The target was the UPF0122 protein SAMEA4364220_00652 from Negativicutes: MLEKFLHMSALFDFYGPLLTDKQNRCLQMHLFEDFSLSEISAELGISRQAVYDMLKRSEQLMQQYEDKLGLAARSIKEKKELSSILNDLTQIEQEIHDDRLNNIIERISVLTSDSKEA

The starting design was an 83-residue minibinder: SNYLSGLTEEEKEEIADKVVKRQNEKDVKFQPLEAAAERIAKKVIKDPKEQEKAVKKVKELLSKEKEKRAKEIKEDLMAFLAQ

Here is the predicted structure of the unmutated complex.
Amino acid sequence: MLEKFLHMSALFDFYGPLLTDKQNRCLQMHLFEDFSLSEISAELGISRQAVYDMLKRSEQLMQQYEDKLGLAARSIKEKKELSSILNDLTQIEQEIHDDRLNNIIERISVLTSDSKEA
Amino acid sequence: SNYLSGLTEEEKEEIADKVVKRQNEKDVKFQPLEAAAERIAKKVIKDPKEQEKAVKKVKELLSKEKEKRAKEIKEDLMAFLAQ
């Protein structure tokens, strides 16, 4: 239950613009505003079964987009890598003269020396 | 009906731009790294001028990387939508 909500929310962050306006509105009410299927049904003027089918269809579409584009998986991987770097920087910050800090400073210096002749 | 197949090329580009914009406006992936660079620079670099230069360079390089990734994402989306 919660895992499905989190999964659909993660996909929606990327693929919402690839869905119709009705699908977006339905997903926003369901995931973001905590509307029940009955409340969404009343708001959209369609049956409760039609709301369920729209949410299921929208999830399937977003999963198909993720299978081809991989944007959510890429974002998760990048976030994990950045968190690891941040943890290393925080640990170095506490120790100041660590070889990792020197290495990071050198890497920044190399990146700042990326000048090209005109 | 297939919503994506009915879009013009301009509409597809607008949709791809929206996906990229969502990423750029709430890009929490880089903010903690920028904050850490500022903290370390303040501890390691005592000259305020050199401290500011180092922080500015890190931010510029991260900004360039964000632009590169945004371009790659948009290209992938446009290729997908062209099918």

The site was largely helical. Binder helices 1 and 2 lay against the target around Pro17 and Leu18, helix 3 ran from target Leu82 to Glu93, and helix 4 reached target Tyr65, Lys68 and Leu69. All structures and shifts in binding described here were computed, and none was checked experimentally. Each candidate was compared with the baseline, the best design up to that point.

## Candidate 1: Lys71Glu

Binder Lys71, in helix 4, had no stable target contact. Reversing its charge left the modelled interaction about the same. Glutamate found no partner either, suggesting a position outside the interface.

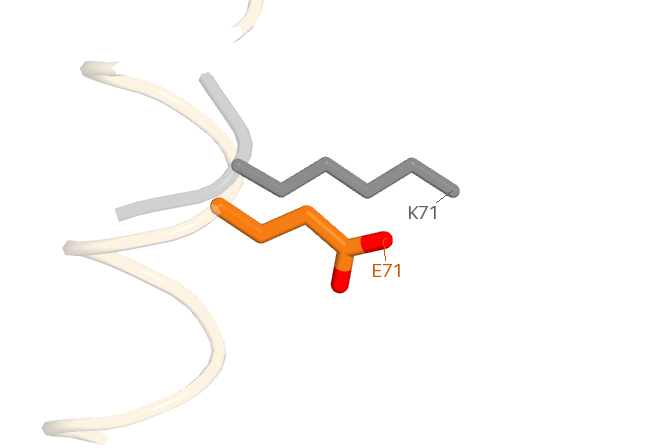
Lys71Glu, with the old side chain gray and the new one orange; target residues, blue elsewhere, are too distant to appear. Here and below, any dashes link polar atoms that lie close in one sampled model; the description keeps to bonds found in a majority of the models.

## Candidate 2: Lys29Ile + Phe80Tyr

Binder Lys29 formed a salt bridge with target Glu78 and touched Leu82, while binder Phe80 rested against target Tyr65, Lys68 and Leu69. By the model, the pair left binding about as likely. Isoleucine kept only the Leu82 contact, and tyrosine retained the ring's partners, apparently accommodating its added hydroxyl.

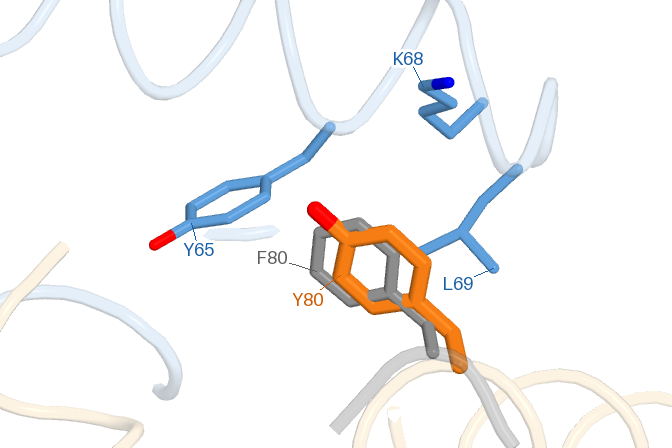
Phe80Tyr beside target Tyr65, Lys68 and Leu69.

## Candidate 3: Leu4Tyr

Leu4, in binder helix 1, sat against target Leu18 and Tyr65. With tyrosine, the modelled interaction weakened. The new residue could not be placed reliably, but its ring may have been too bulky.

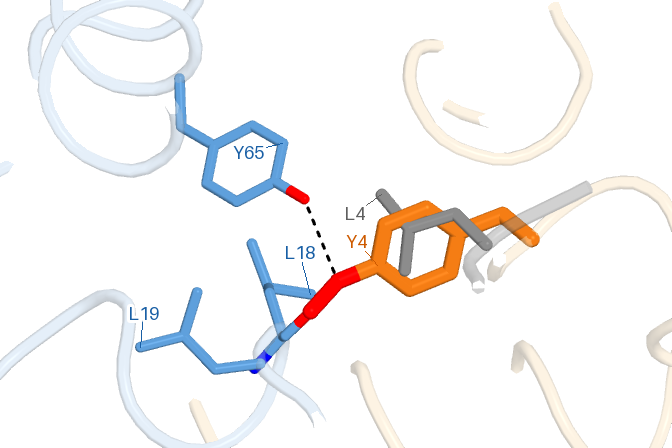
Leu4Tyr near target Leu18, Leu19 and Tyr65.

## Candidate 4: Arg69Glu + Asp76Arg

Binder Arg69 paired with target Glu78, and binder Asp76 grazed target Leu69 and Arg74. Reversing both charges made little difference to predicted binding. Glutamate bridged to target Arg74, and arginine hydrogen-bonded to the target Leu69 backbone. Each also lay near a like charge, target Glu78 and Arg74 respectively, perhaps cancelling any gain.

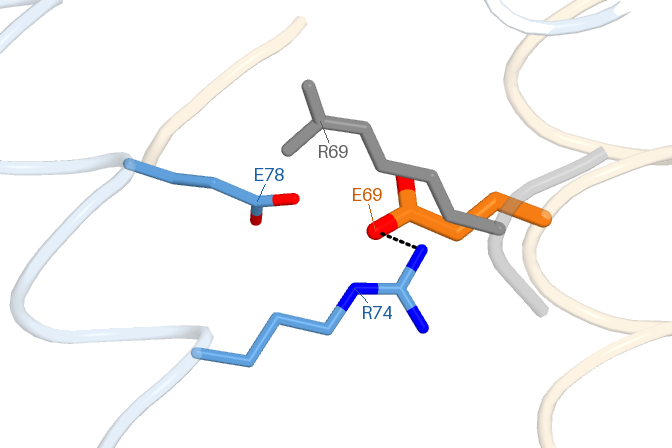
Arg69Glu with target Arg74 and Glu78.

## Candidate 5: Ile40Phe

Ile40, in binder helix 3, contacted target Leu89 and Glu93. Phenylalanine made the design less likely to bind, by the model. Its placement was uncertain; crowding between the helices was a plausible cause.

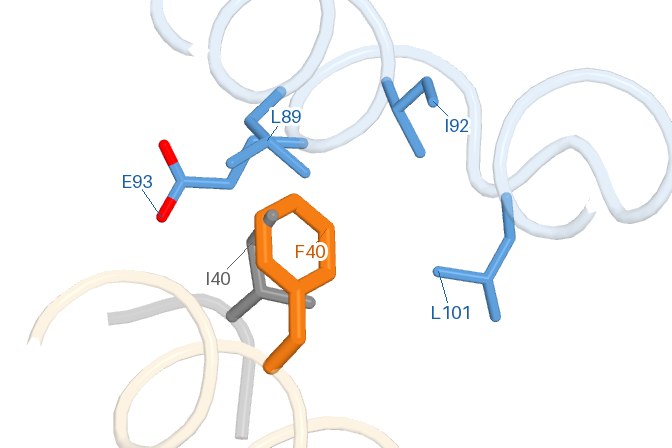
Ile40Phe among target Leu89, Ile92, Glu93 and Leu101.

## Candidate 6: Ile40Val

The same isoleucine, against target Leu89 and Glu93, was shortened to valine. The modelled interaction held steady. Valine touched target Ile92 instead, so the position seemed to tolerate a smaller side chain better than a larger one.

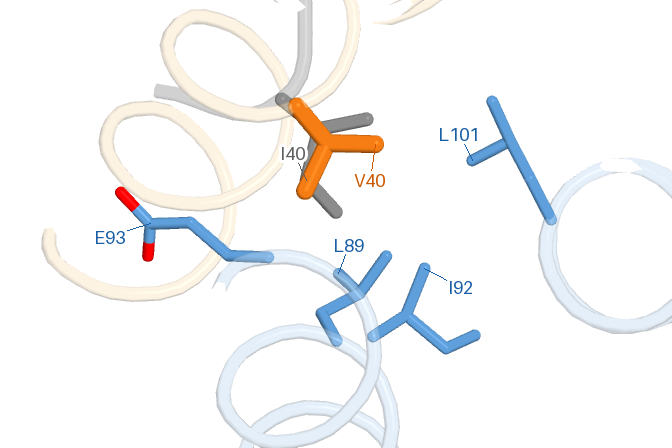
Ile40Val among target Leu89, Ile92, Glu93 and Leu101.

## Candidate 7: Phe80Asn

Asparagine replaced the binder ring that met target Tyr65, Lys68 and Leu69. Binding became less likely in the model. No dependable geometry emerged, but a small polar amide probably covered this patch poorly.

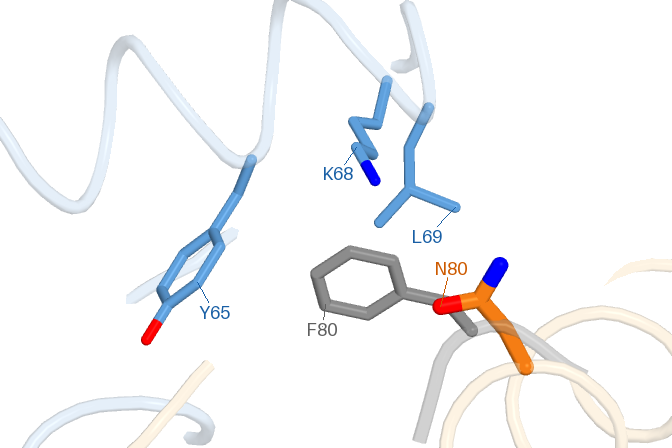
Phe80Asn, overlaid on the earlier pose, with target Tyr65, Lys68 and Leu69.

## Candidate 8: Asp76Glu + Phe80Ile

This candidate altered binder Asp76, at the fringe of target Leu69 and Arg74, along with the ring against target Tyr65, Lys68 and Leu69. The modelled interaction grew weaker. Neither new residue had a well-defined placement. Loss of the ring would fit candidate 7, although the two effects were not separated.

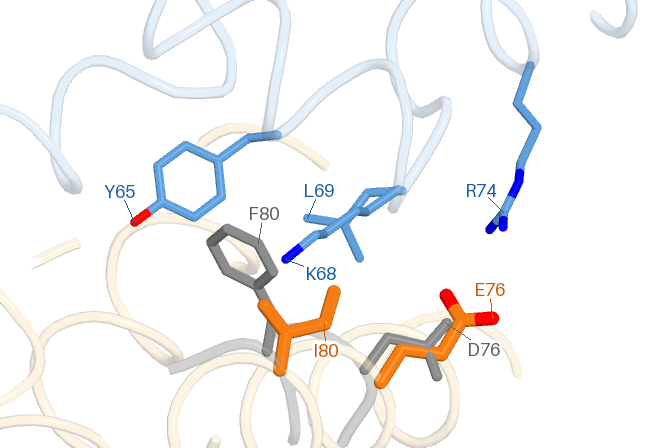
Asp76Glu + Phe80Ile near target Tyr65, Lys68, Leu69 and Arg74.

## Candidate 9: Pro32Gln

Pro32, in binder helix 3, touched target Leu86. Glutamine made binding more likely, by the model, and entered the baseline. The contacts did not explain this: glutamine had no consistent partner, and binder Lys29 lost its bridge to target Glu78. Removing proline, which lacks a backbone amide hydrogen, may have helped the helix.

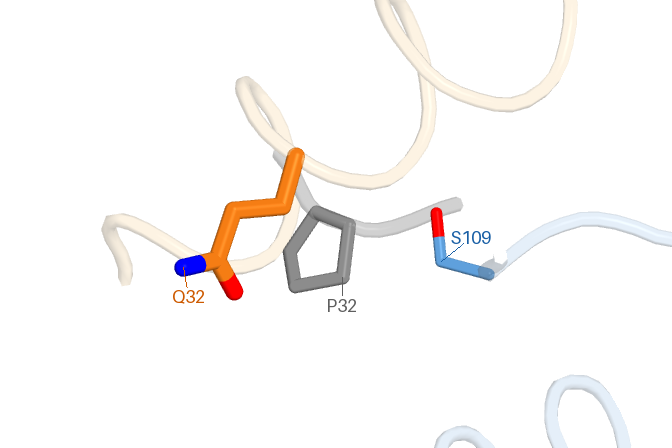
Pro32Gln near target Ser109, with the old binder overlaid on the new pose.

## Candidate 10: Leu77Phe

Leu77, in binder helix 4, leaned on target Leu69. Phenylalanine weakened the modelled interaction greatly. Its contacts could not be assigned, but the rigid ring may not have fitted a space suited to leucine.

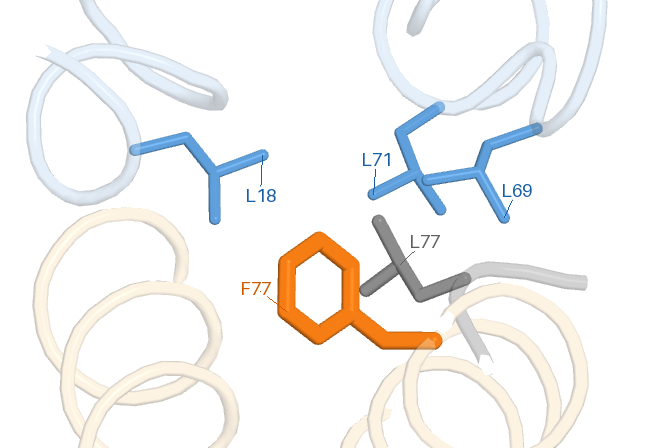
Leu77Phe beside target Leu18, Leu69 and Leu71.

## Candidate 11: Ile40Val + Glu65Val

Binder Ile40 met target Leu89 and Glu93, whereas binder Glu65 had no regular partner. Together the substitutions strengthened the modelled interaction, and both were kept. Val40 nestled among target Leu89, Ile92, Glu93 and Leu101, and binder Val65 reached target Leu111 and Thr112. Ile40Val alone had been neutral, which hinted at a benefit from nonpolar Val65, but that comparison used an earlier baseline.

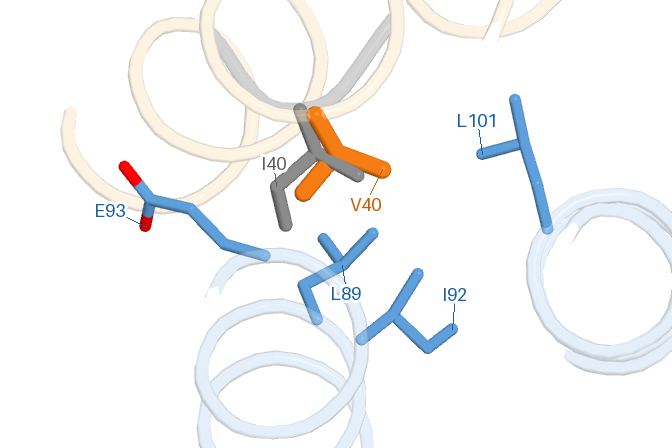
Ile40Val with target Leu89, Ile92, Glu93 and Leu101, the old binder overlaid on the new pose.

## Candidate 12: Tyr3Asn + Ile15His

Binder Tyr3 covered target Leu18, Leu19 and Thr20, and binder Ile15 touched target Pro17 and Leu18. By the model, this candidate was less likely to bind. Asparagine made no lasting contact, while histidine kept Leu18 and hydrogen-bonded to the Pro17 backbone. Binder Leu77 also lost target Leu18. Reduced nonpolar packing, from either substitution, probably outweighed the new bond.

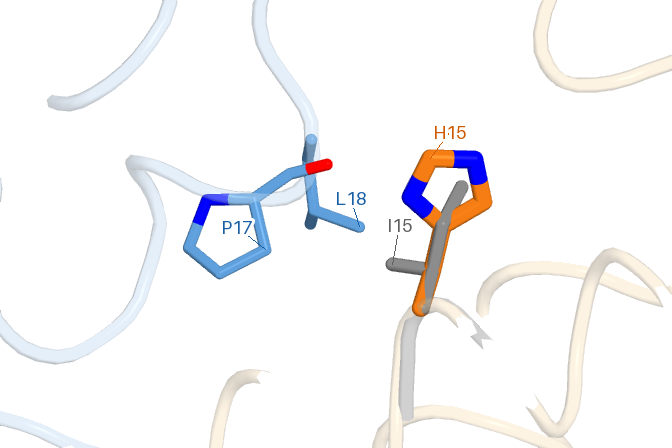
Ile15His against target Pro17 and Leu18.

## Candidate 13: Lys29Leu

Binder Lys29 now touched target Leu82 and hydrogen-bonded to Ser83. The modelled interaction became stronger with leucine, which was carried forward. It lay against target Lys79 and Leu82, plausibly adding nonpolar contact while removing a positive charge near Lys79. Isoleucine had brought no gain in candidate 2, perhaps owing to its different branching, companion substitution or baseline.

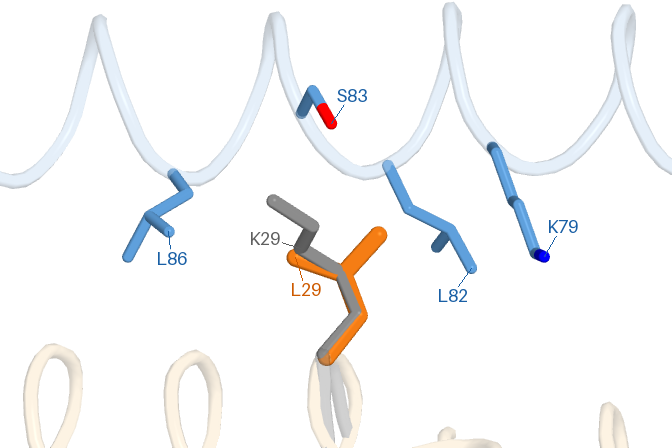
Lys29Leu with target Lys79, Leu82, Ser83 and Leu86.

## Candidate 14: Arg69Gln

Binder Arg69 formed a salt bridge with target Glu78. Glutamine left predicted binding essentially unchanged. It still touched Glu78, suggesting that the charge pair was dispensable.

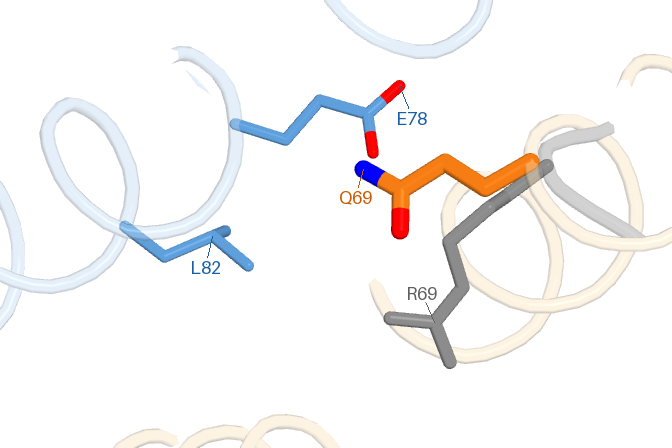
Arg69Gln near target Glu78 and Leu82, with the old binder overlaid on the new pose.

## Candidate 15: Val65Ile

In this baseline's structure, binder Val65 only brushed target Glu78. With isoleucine, the design was about as likely to bind, by the model. The longer side chain reached target Leu111 and Thr112, as valine had earlier, so its extra carbon apparently added little.

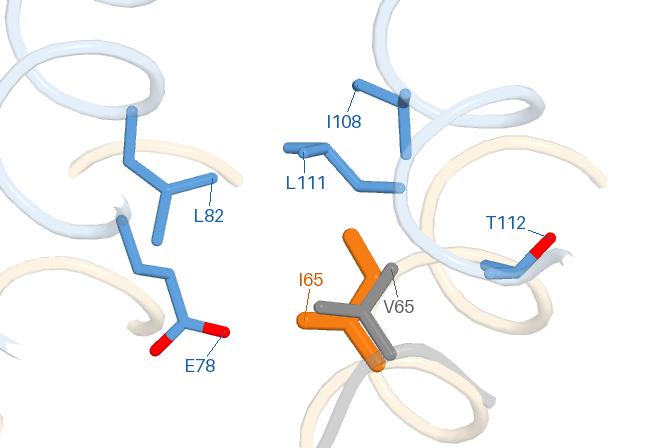
Val65Ile near target Glu78, Leu111 and Thr112, with the old binder overlaid on the new pose.

## Candidate 16: Arg22Glu

Arg22, in binder helix 2, hydrogen-bonded to the target Phe12 backbone and touched Pro17. The modelled interaction was little affected by the charge reversal. Glutamate merely skimmed target Asp13 and Pro17, implying that arginine's contacts had contributed little overall.

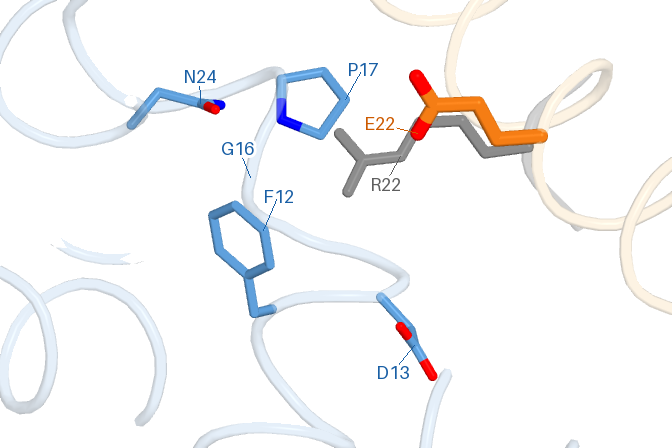
Arg22Glu near target Phe12, Asp13 and Pro17.

## Candidate 17: Ala54Trp

Ala54, in binder helix 4, made no persistent target contact. Tryptophan gave a stronger modelled interaction and joined the baseline. It lay across target Leu101, Ile104 and Ile105 and hydrogen-bonded to the Leu101 backbone. The large indole probably covered a hydrophobic surface beyond alanine's reach.

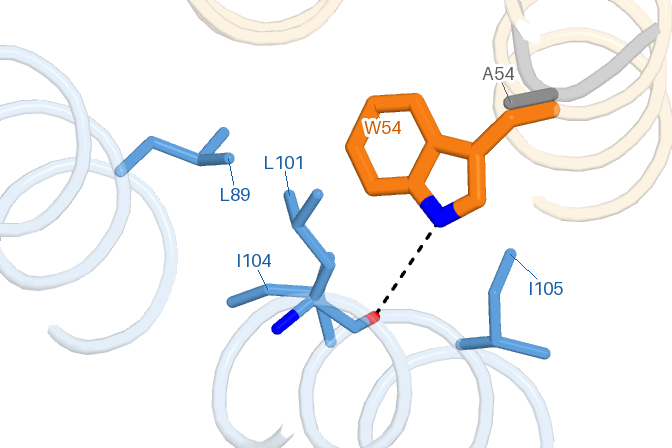
Ala54Trp with target Leu101, Ile104 and Ile105, the old binder overlaid on the new pose.

## Candidate 18: Lys18Met

Lys18, in binder helix 2, rested on target Pro17. Methionine produced no clear shift in predicted binding. It kept that contact, which presumably depended on the aliphatic chain more than the charge.

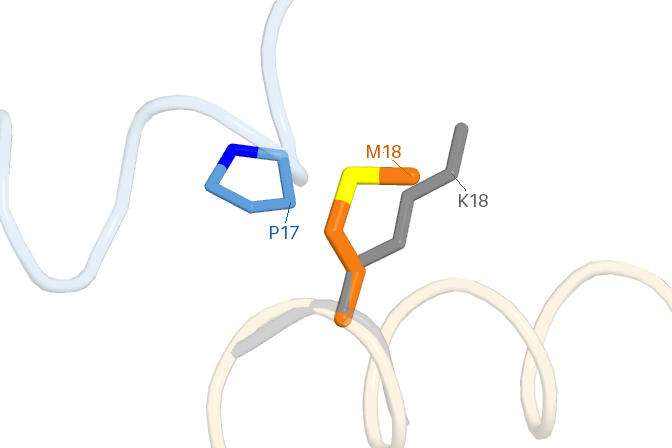
Lys18Met beside target Pro17.

## Candidate 19: Gln23Leu

Binder Gln23 hydrogen-bonded to the target Asp13 backbone and touched Phe14. With leucine, the modelled interaction stayed level. Only the Phe14 contact remained, and greater hydrophobicity may have offset the lost bond.

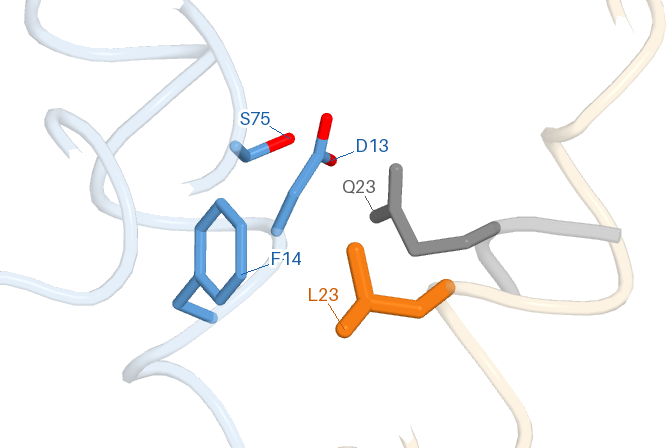
Gln23Leu near target Asp13, Phe14 and Ser75.

## The final design and the target's preferences

The best design was candidate 17, carrying Lys29Leu + Pro32Gln + Ile40Val + Ala54Trp + Glu65Val: SNYLSGLTEEEKEEIADKVVKRQNEKDVLFQQLEAAAERVAKKVIKDPKEQEKWVKKVKELLSKVKEKRAKEIKEDLMAFLAQ

By the model, it was far more likely to bind than the starting design, and its interface was predicted with confidence.

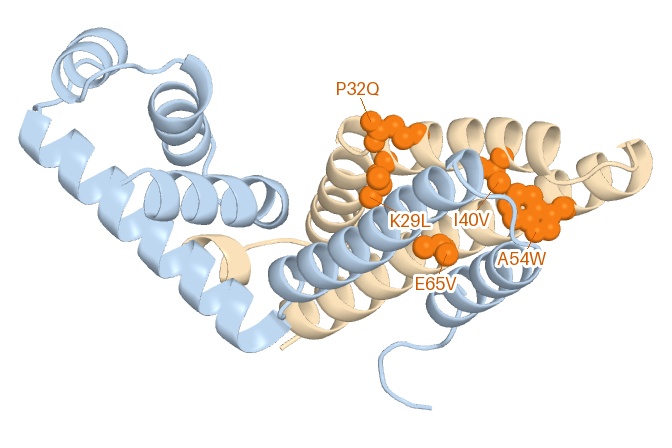
The final complex, with the target pale blue, the binder pale orange and side chains that differ from the start as orange spheres.

The predictions favored nonpolar side chains sized to each target patch. On the binder, these were leucine at 29 against target Lys79 and Leu82, valine or isoleucine at 40 near target Leu89, and tryptophan at 54 over target Leu101, Ile104 and Ile105. Valine or isoleucine suited binder position 65, near target Leu111, and glutamine was preferred to proline at binder position 32.

Around target Leu18, Tyr65 and Leu69, the predictions favored keeping binder Leu4, Leu77 and an aromatic ring at 80, together with Tyr3 and Ile15, which were tested only as a pair. The changes to avoid were aromatic bulk at binder positions 4, 40 and especially 77, loss of the ring at 80, and joint polar replacement of 3 and 15. The charged and polar binder residues at 18, 22, 23, 69 and 71 were replaceable with little predicted effect, suggesting that well-fitted hydrophobic packing carried most of the interface.